The target is ThiS, a small sulfur-carrier protein of thiamine biosynthesis.

Its sequence is: MRITVNHEDGGSSIVESEEPIKIAEVLESLDIASSTVLAVLGETIVPHSSTITDDIEIELIVVSSGG

The binder is a nanobody of 123 residues, which starts as: EVQLLESGGGEVQPGGSLRLSCAASGFTFSDYHMSWYRQAPGKQREWVSIILIGRPPYYAESVKGRFTISRDNAKNTLYLQMSSLRAEDTAVYYCARLDPENPDPFDLDYFYWGQGTLVTVKP

Numbering runs sequentially along each chain and follows no antibody scheme. The site on the target comprises strand residues V37, L38, V40, T44 to V46, I61 and V62, a helical stretch from S34 to T36, and loop residues E8, E43, P47, H48 and V63.

All structures and binding effects here are computed, and only experiments could confirm them. Each candidate makes one substitution in the parent sequence, the best design so far, and is judged against it.

What does F111->L do in CDR3, the binder's third antigen-binding loop? The starting design cannot be placed reliably on the target, so the phenylalanine's contacts are unknown. The predicted effect is positive, and L111 is carried forward. The leucine makes no consistent contact with the target, so direct interactions do not explain the gain.

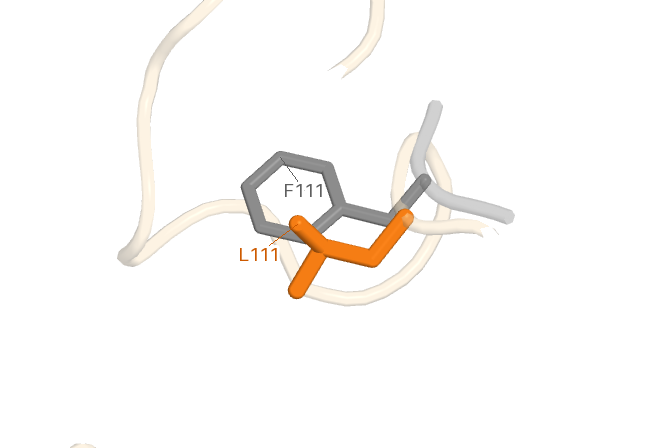
Binder substitution F111->L, with the old side chain gray and the new one orange; target residues, blue in close-ups, are too distant to be drawn here. The close-ups each come from a single predicted structure, whose polar contacts are dashed; some don't hold up in repeat predictions, and the text doesn't count them.

How does F106->P fare in CDR3, where the phenylalanine rests against target I45, V46 and P47? It ranks far worse, and no dependable binding arrangement emerges. Proline both removes the broad aromatic surface and restricts the backbone, and either change could be responsible.

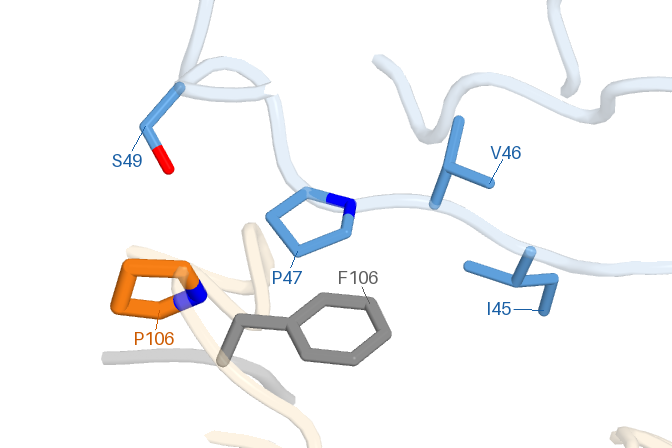
Binder F106->P with target I45, V46, P47 and S49.

What follows from R55->K in CDR2? The arginine forms a salt bridge with target E8, lies against I61 and hydrogen-bonds to the backbone of V62. This candidate is superior by the score and becomes the parent sequence. Lysine keeps the salt bridge and the hydrogen bond, though not the I61 contact in this model. Its smaller charged tip may fit more easily, but no new interaction accounts for the improvement.

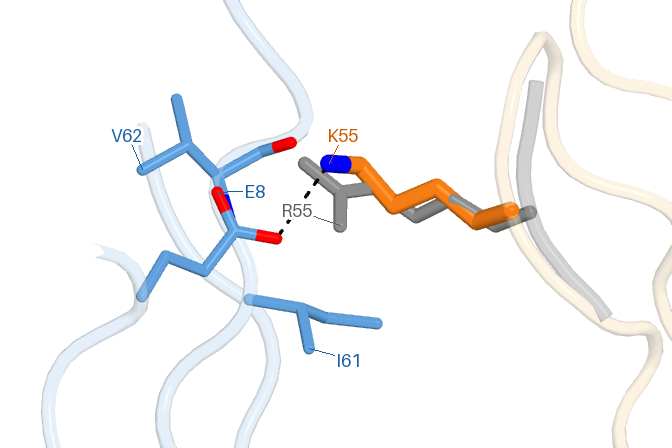
Binder R55->K with target E8, I61 and V62.

What happens with P103->H, which replaces a CDR3 proline lying against target V63 and S64? The candidate ranks worse. Histidine retains those contacts and even adds a hydrogen bond to the backbone of V63. Proline's likely contribution is to hold the loop in shape, which an added bond need not repay.

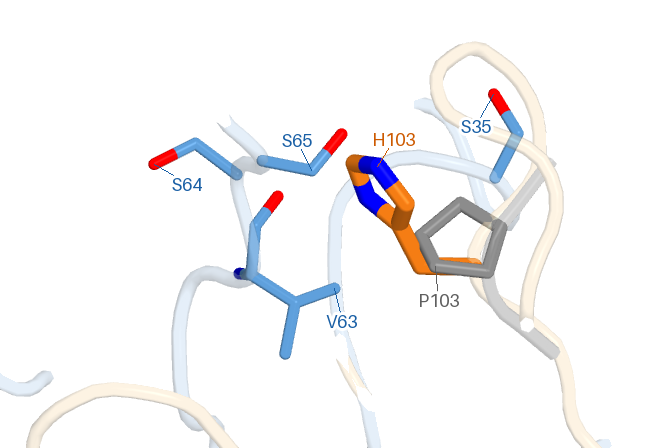
Binder P103->H with target S35, V63, S64 and S65.

How does K55->F compare, given that the lysine pairs with target E8 and bonds to the backbone of V62? Its predicted effect is negative. Phenylalanine settles against target I61 and V63, and binder framework residue W47 picks up a contact with target I45. The lysine's polar interactions are gone, however, and the extra nonpolar contact apparently cannot replace them.

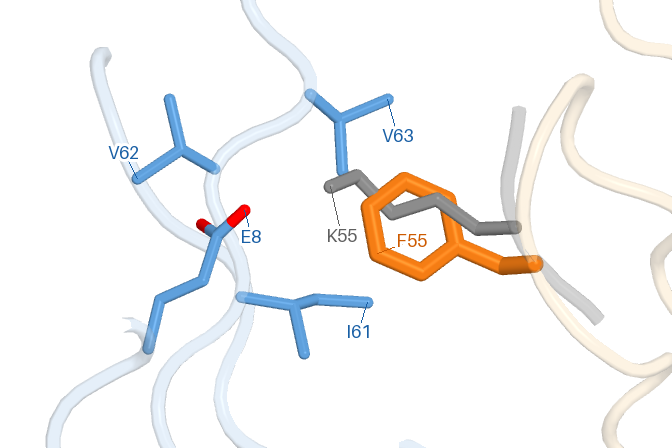
Binder K55->F with target E8, I61, V62 and V63.

What does P103->Y bring, in place of the proline that meets target V63 and S64? It is far inferior by the score. Tyrosine touches the same residues and binder W47 gains contact with target I45, but H33 in the binder's CDR1 loses its hydrogen bond to the target's V63 backbone. Trading a rigid residue for a bulky one may disturb its surroundings as well as its own loop.

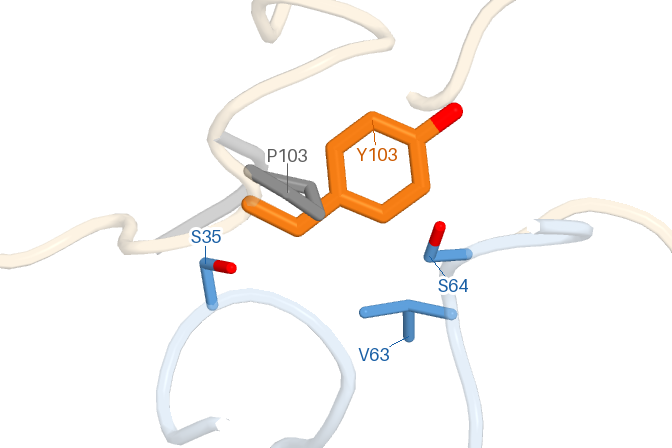
Binder P103->Y with target S35, V63 and S64.

What is the effect of Y58->F, which takes the hydroxyl off a CDR2 ring spanning target V40, T44, I45 and I61? The ranking is essentially unchanged, and Y58 stays. Phenylalanine covers the same residues plus target E43, while binder W47 again meets target I45. The hydroxyl therefore seems to contribute little.

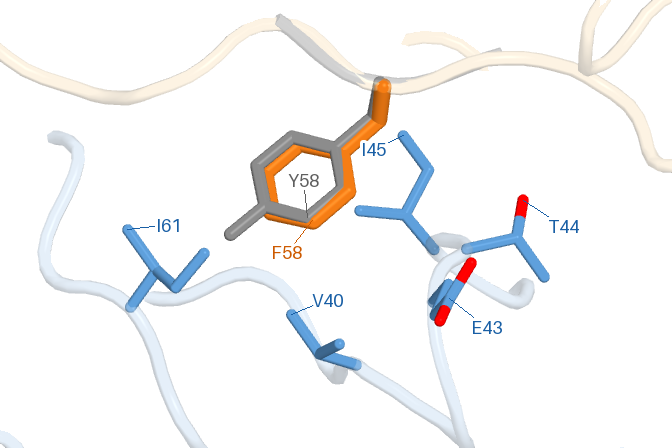
Binder Y58->F with target V40, E43, T44, I45 and I61.

Where does D104->Q rank, when the CDR3 aspartate only grazes target L38 and H48? It ranks better, and Q104 joins the parent sequence. Glutamine hydrogen-bonds to the target backbone at S34, S35 and V37, where the helical stretch gives way to a strand. It is longer than aspartate, and its amide can donate hydrogen bonds as well as accept them, which probably lets it engage backbone groups that a carboxylate cannot.

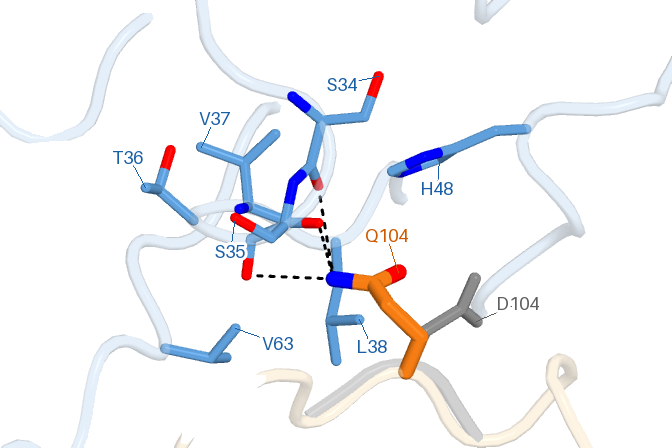
Binder D104->Q with target S34 to L38, H48 and V63.

What comes of Y58->Q, which puts a flexible polar chain where the ring covers target V40, T44, I45 and I61? The predicted effect is about neutral, so the tyrosine remains. Glutamine keeps contact with I45 and I61 only. This suggests that the position can do without an aromatic ring, and without touching V40 or T44.

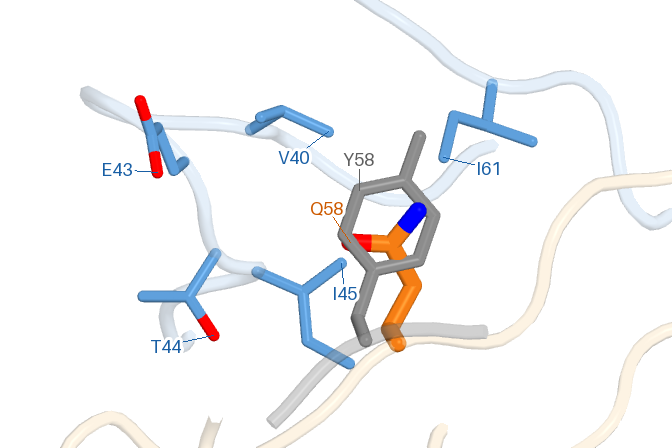
Binder Y58->Q with target V40, E43, T44, I45 and I61.

And Y58->V, with a short branched side chain replacing the tyrosine on that same patch? This candidate is inferior by the score. Valine touches target T44 and I45 but falls short of I61. Tyrosine, phenylalanine and glutamine all span I45 and I61, so reach is a plausible explanation for the difference.

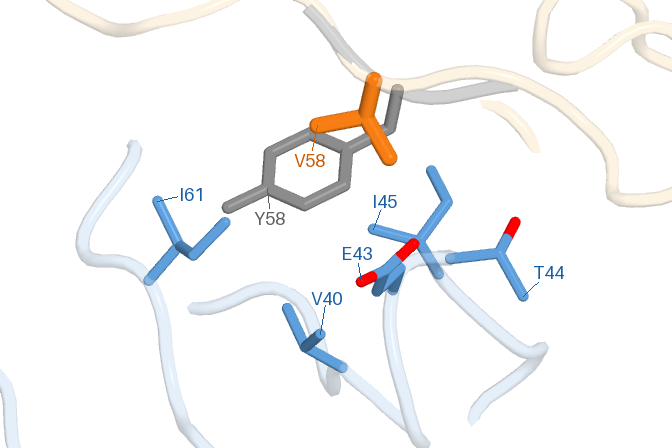
Binder Y58->V with target V40, E43, T44, I45 and I61.

How does the design respond to F106->D, at the ring seated on target I45, V46 and P47? The predicted effect is strongly negative, and the binder can no longer be positioned with confidence. A short, charged side chain offers little to a nonpolar patch, and burying it there would probably cost it favorable interactions with water.

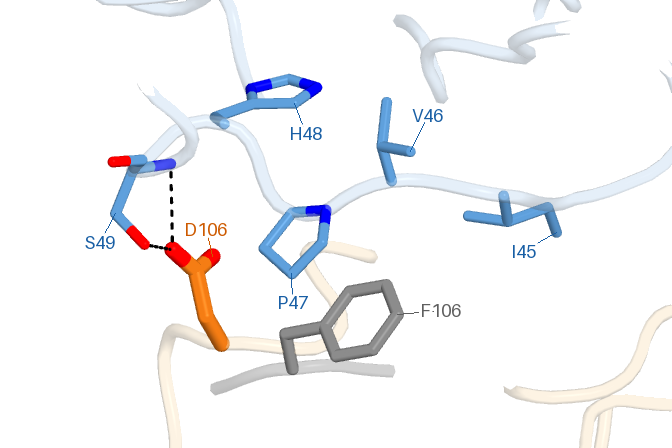
Binder F106->D with target I45 to S49.

What about F106->Y, which adds a hydroxyl to the ring lying on those same target residues? It ranks about level with the parent sequence, which keeps F106. Tyrosine preserves the packing against I45, V46 and P47 and adds a hydrogen bond to the I45 backbone. The shared ring appears to do the work, with no clear net benefit from the new bond.

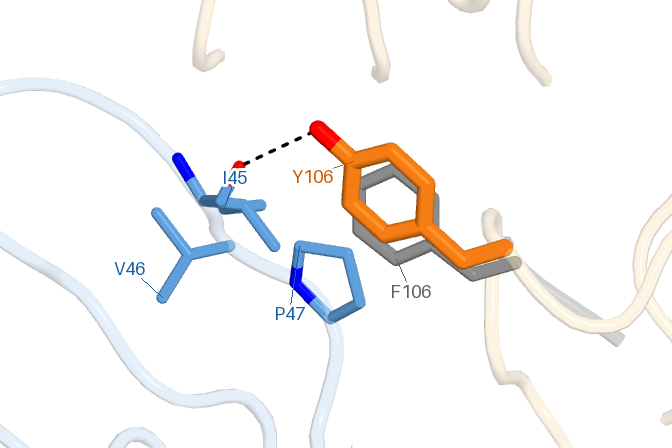
Binder F106->Y with target I45, V46 and P47.

What does N102->P do at a CDR3 asparagine that only brushes target S35? The candidate ranks far worse. Proline sits against S35, but binder Q104 loses its hydrogen bond to that residue's backbone. Proline may force the loop into a less suitable shape, so a residue with little target contact can still matter through its neighbors.

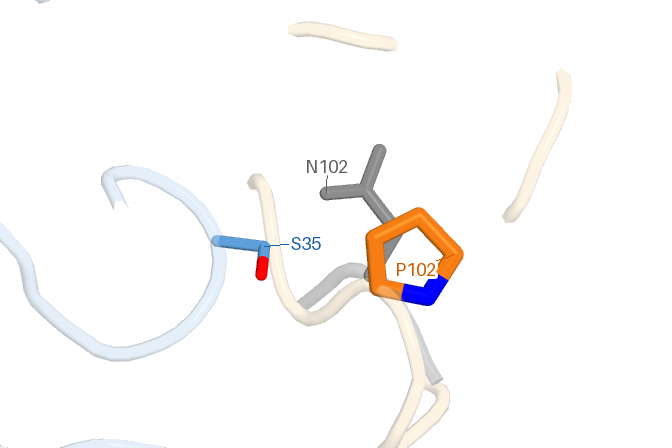
Binder N102->P with target S35.

How does Q104->L turn out, replacing the amide that bonds to the target backbone at S34, S35 and V37? The predicted effect is negative. Leucine merely rests against S35. Although similar in size to glutamine, its side chain cannot form hydrogen bonds, which is the likely cost.

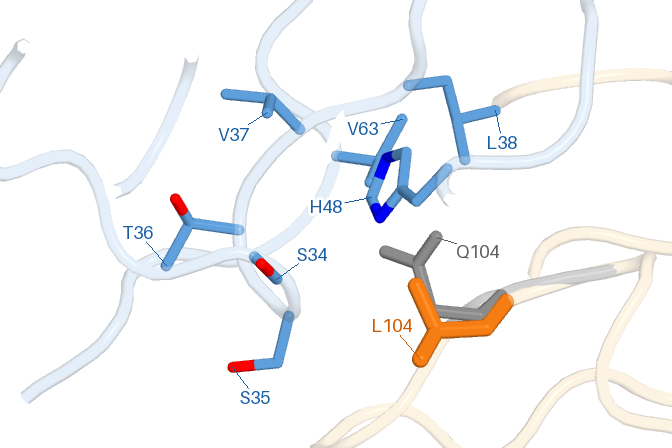
Binder Q104->L with target S34 to L38, H48 and V63.

Where does K55->Y stand? In the current parent sequence, the lysine pairs with target E8, touches I61 and bonds to the V62 backbone. The substitution ranks worse. Tyrosine keeps the I61 and V62 interactions and lies against E8, but an ordinary hydrogen bond replaces the salt bridge. Together with the phenylalanine result, this points to a preference for positive charge.

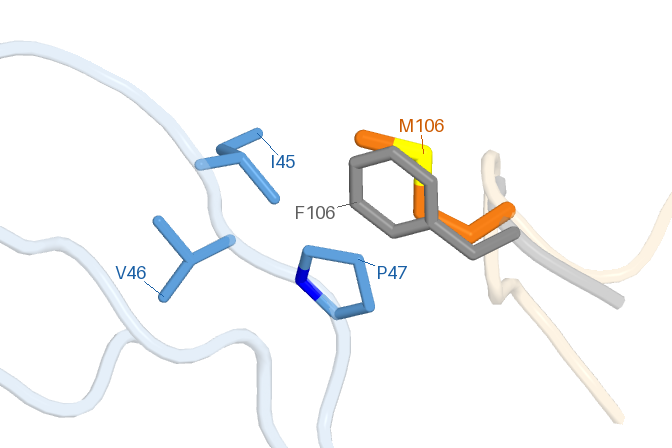
Binder K55->Y with target E8, I61 and V62.

What results from Q104->I, at the glutamine linked to the backbone of target S34, S35 and V37? By the score it is inferior, and Q104 stays. Isoleucine makes contact with target S35 and L38 but forms none of those hydrogen bonds. As with leucine, nonpolar packing seems a poor exchange for them.

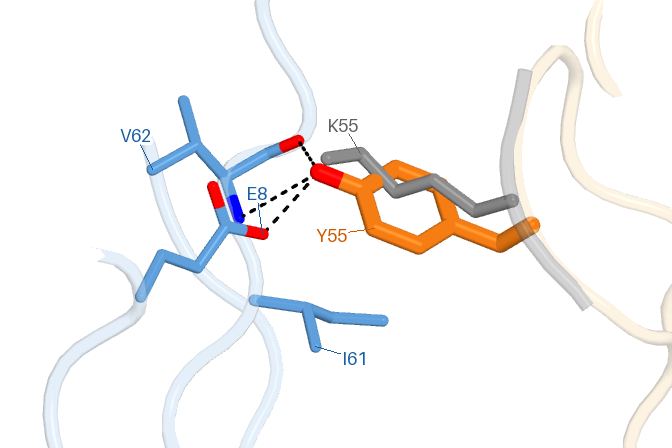
Binder K55->Y with target E8, I61 and V62.

The best design overall carries F111->L, R55->K and D104->Q. It ranks far better than the start, and its interface is predicted with moderate confidence.

Its sequence is: EVQLLESGGGEVQPGGSLRLSCAASGFTFSDYHMSWYRQAPGKQREWVSIILIGKPPYYAESVKGRFTISRDNAKNTLYLQMSSLRAEDTAVYYCARLDPENPQPFDLDYLYWGQGTLVTVKP

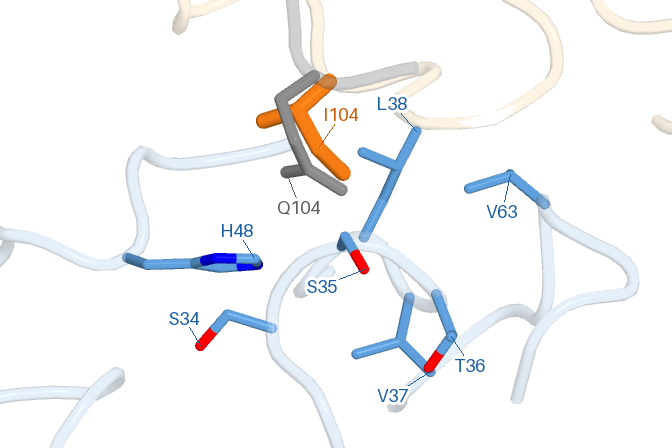
Binder Q104->I with target S34 to L38, H48 and V63.



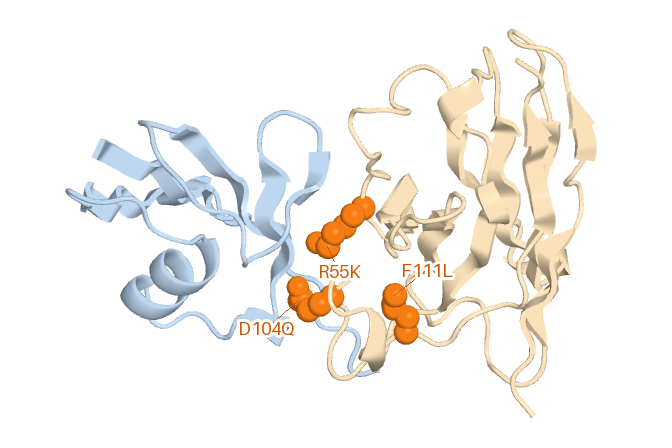
The whole final complex, with the target pale blue, the binder pale orange and the side chains that differ from the start as orange spheres.

What, then, does this target want from a binder? The predictions favor an aromatic ring at binder position 106, phenylalanine or tyrosine, over target I45, V46 and P47. They favor glutamine at 104, bonding to the target backbone at S34, S35 and V37, and a positive charge at 55 facing target E8, with lysine ahead of arginine. Position 58 is more tolerant, apparently provided that its side chain reaches target I45 and I61. Leucine is preferred to phenylalanine at 111, for reasons the contacts leave open.

Other binder residues complete the modelled interface, though none is varied here. H33 and L52 meet target V63, L52 and P105 meet L38, and W47 and P105 meet I45. Binder Y59 hydrogen-bonds through its backbone to target T44, and binder K64 forms a salt bridge with target E43.

The predictions disfavor proline, aspartate or methionine at binder position 106, leucine or isoleucine at 104, uncharged rings at 55 and valine at 58. They also favor keeping N102 and P103, probably for the shape they give CDR3, so a proline at 102 and a bulky ring at 103 are best avoided.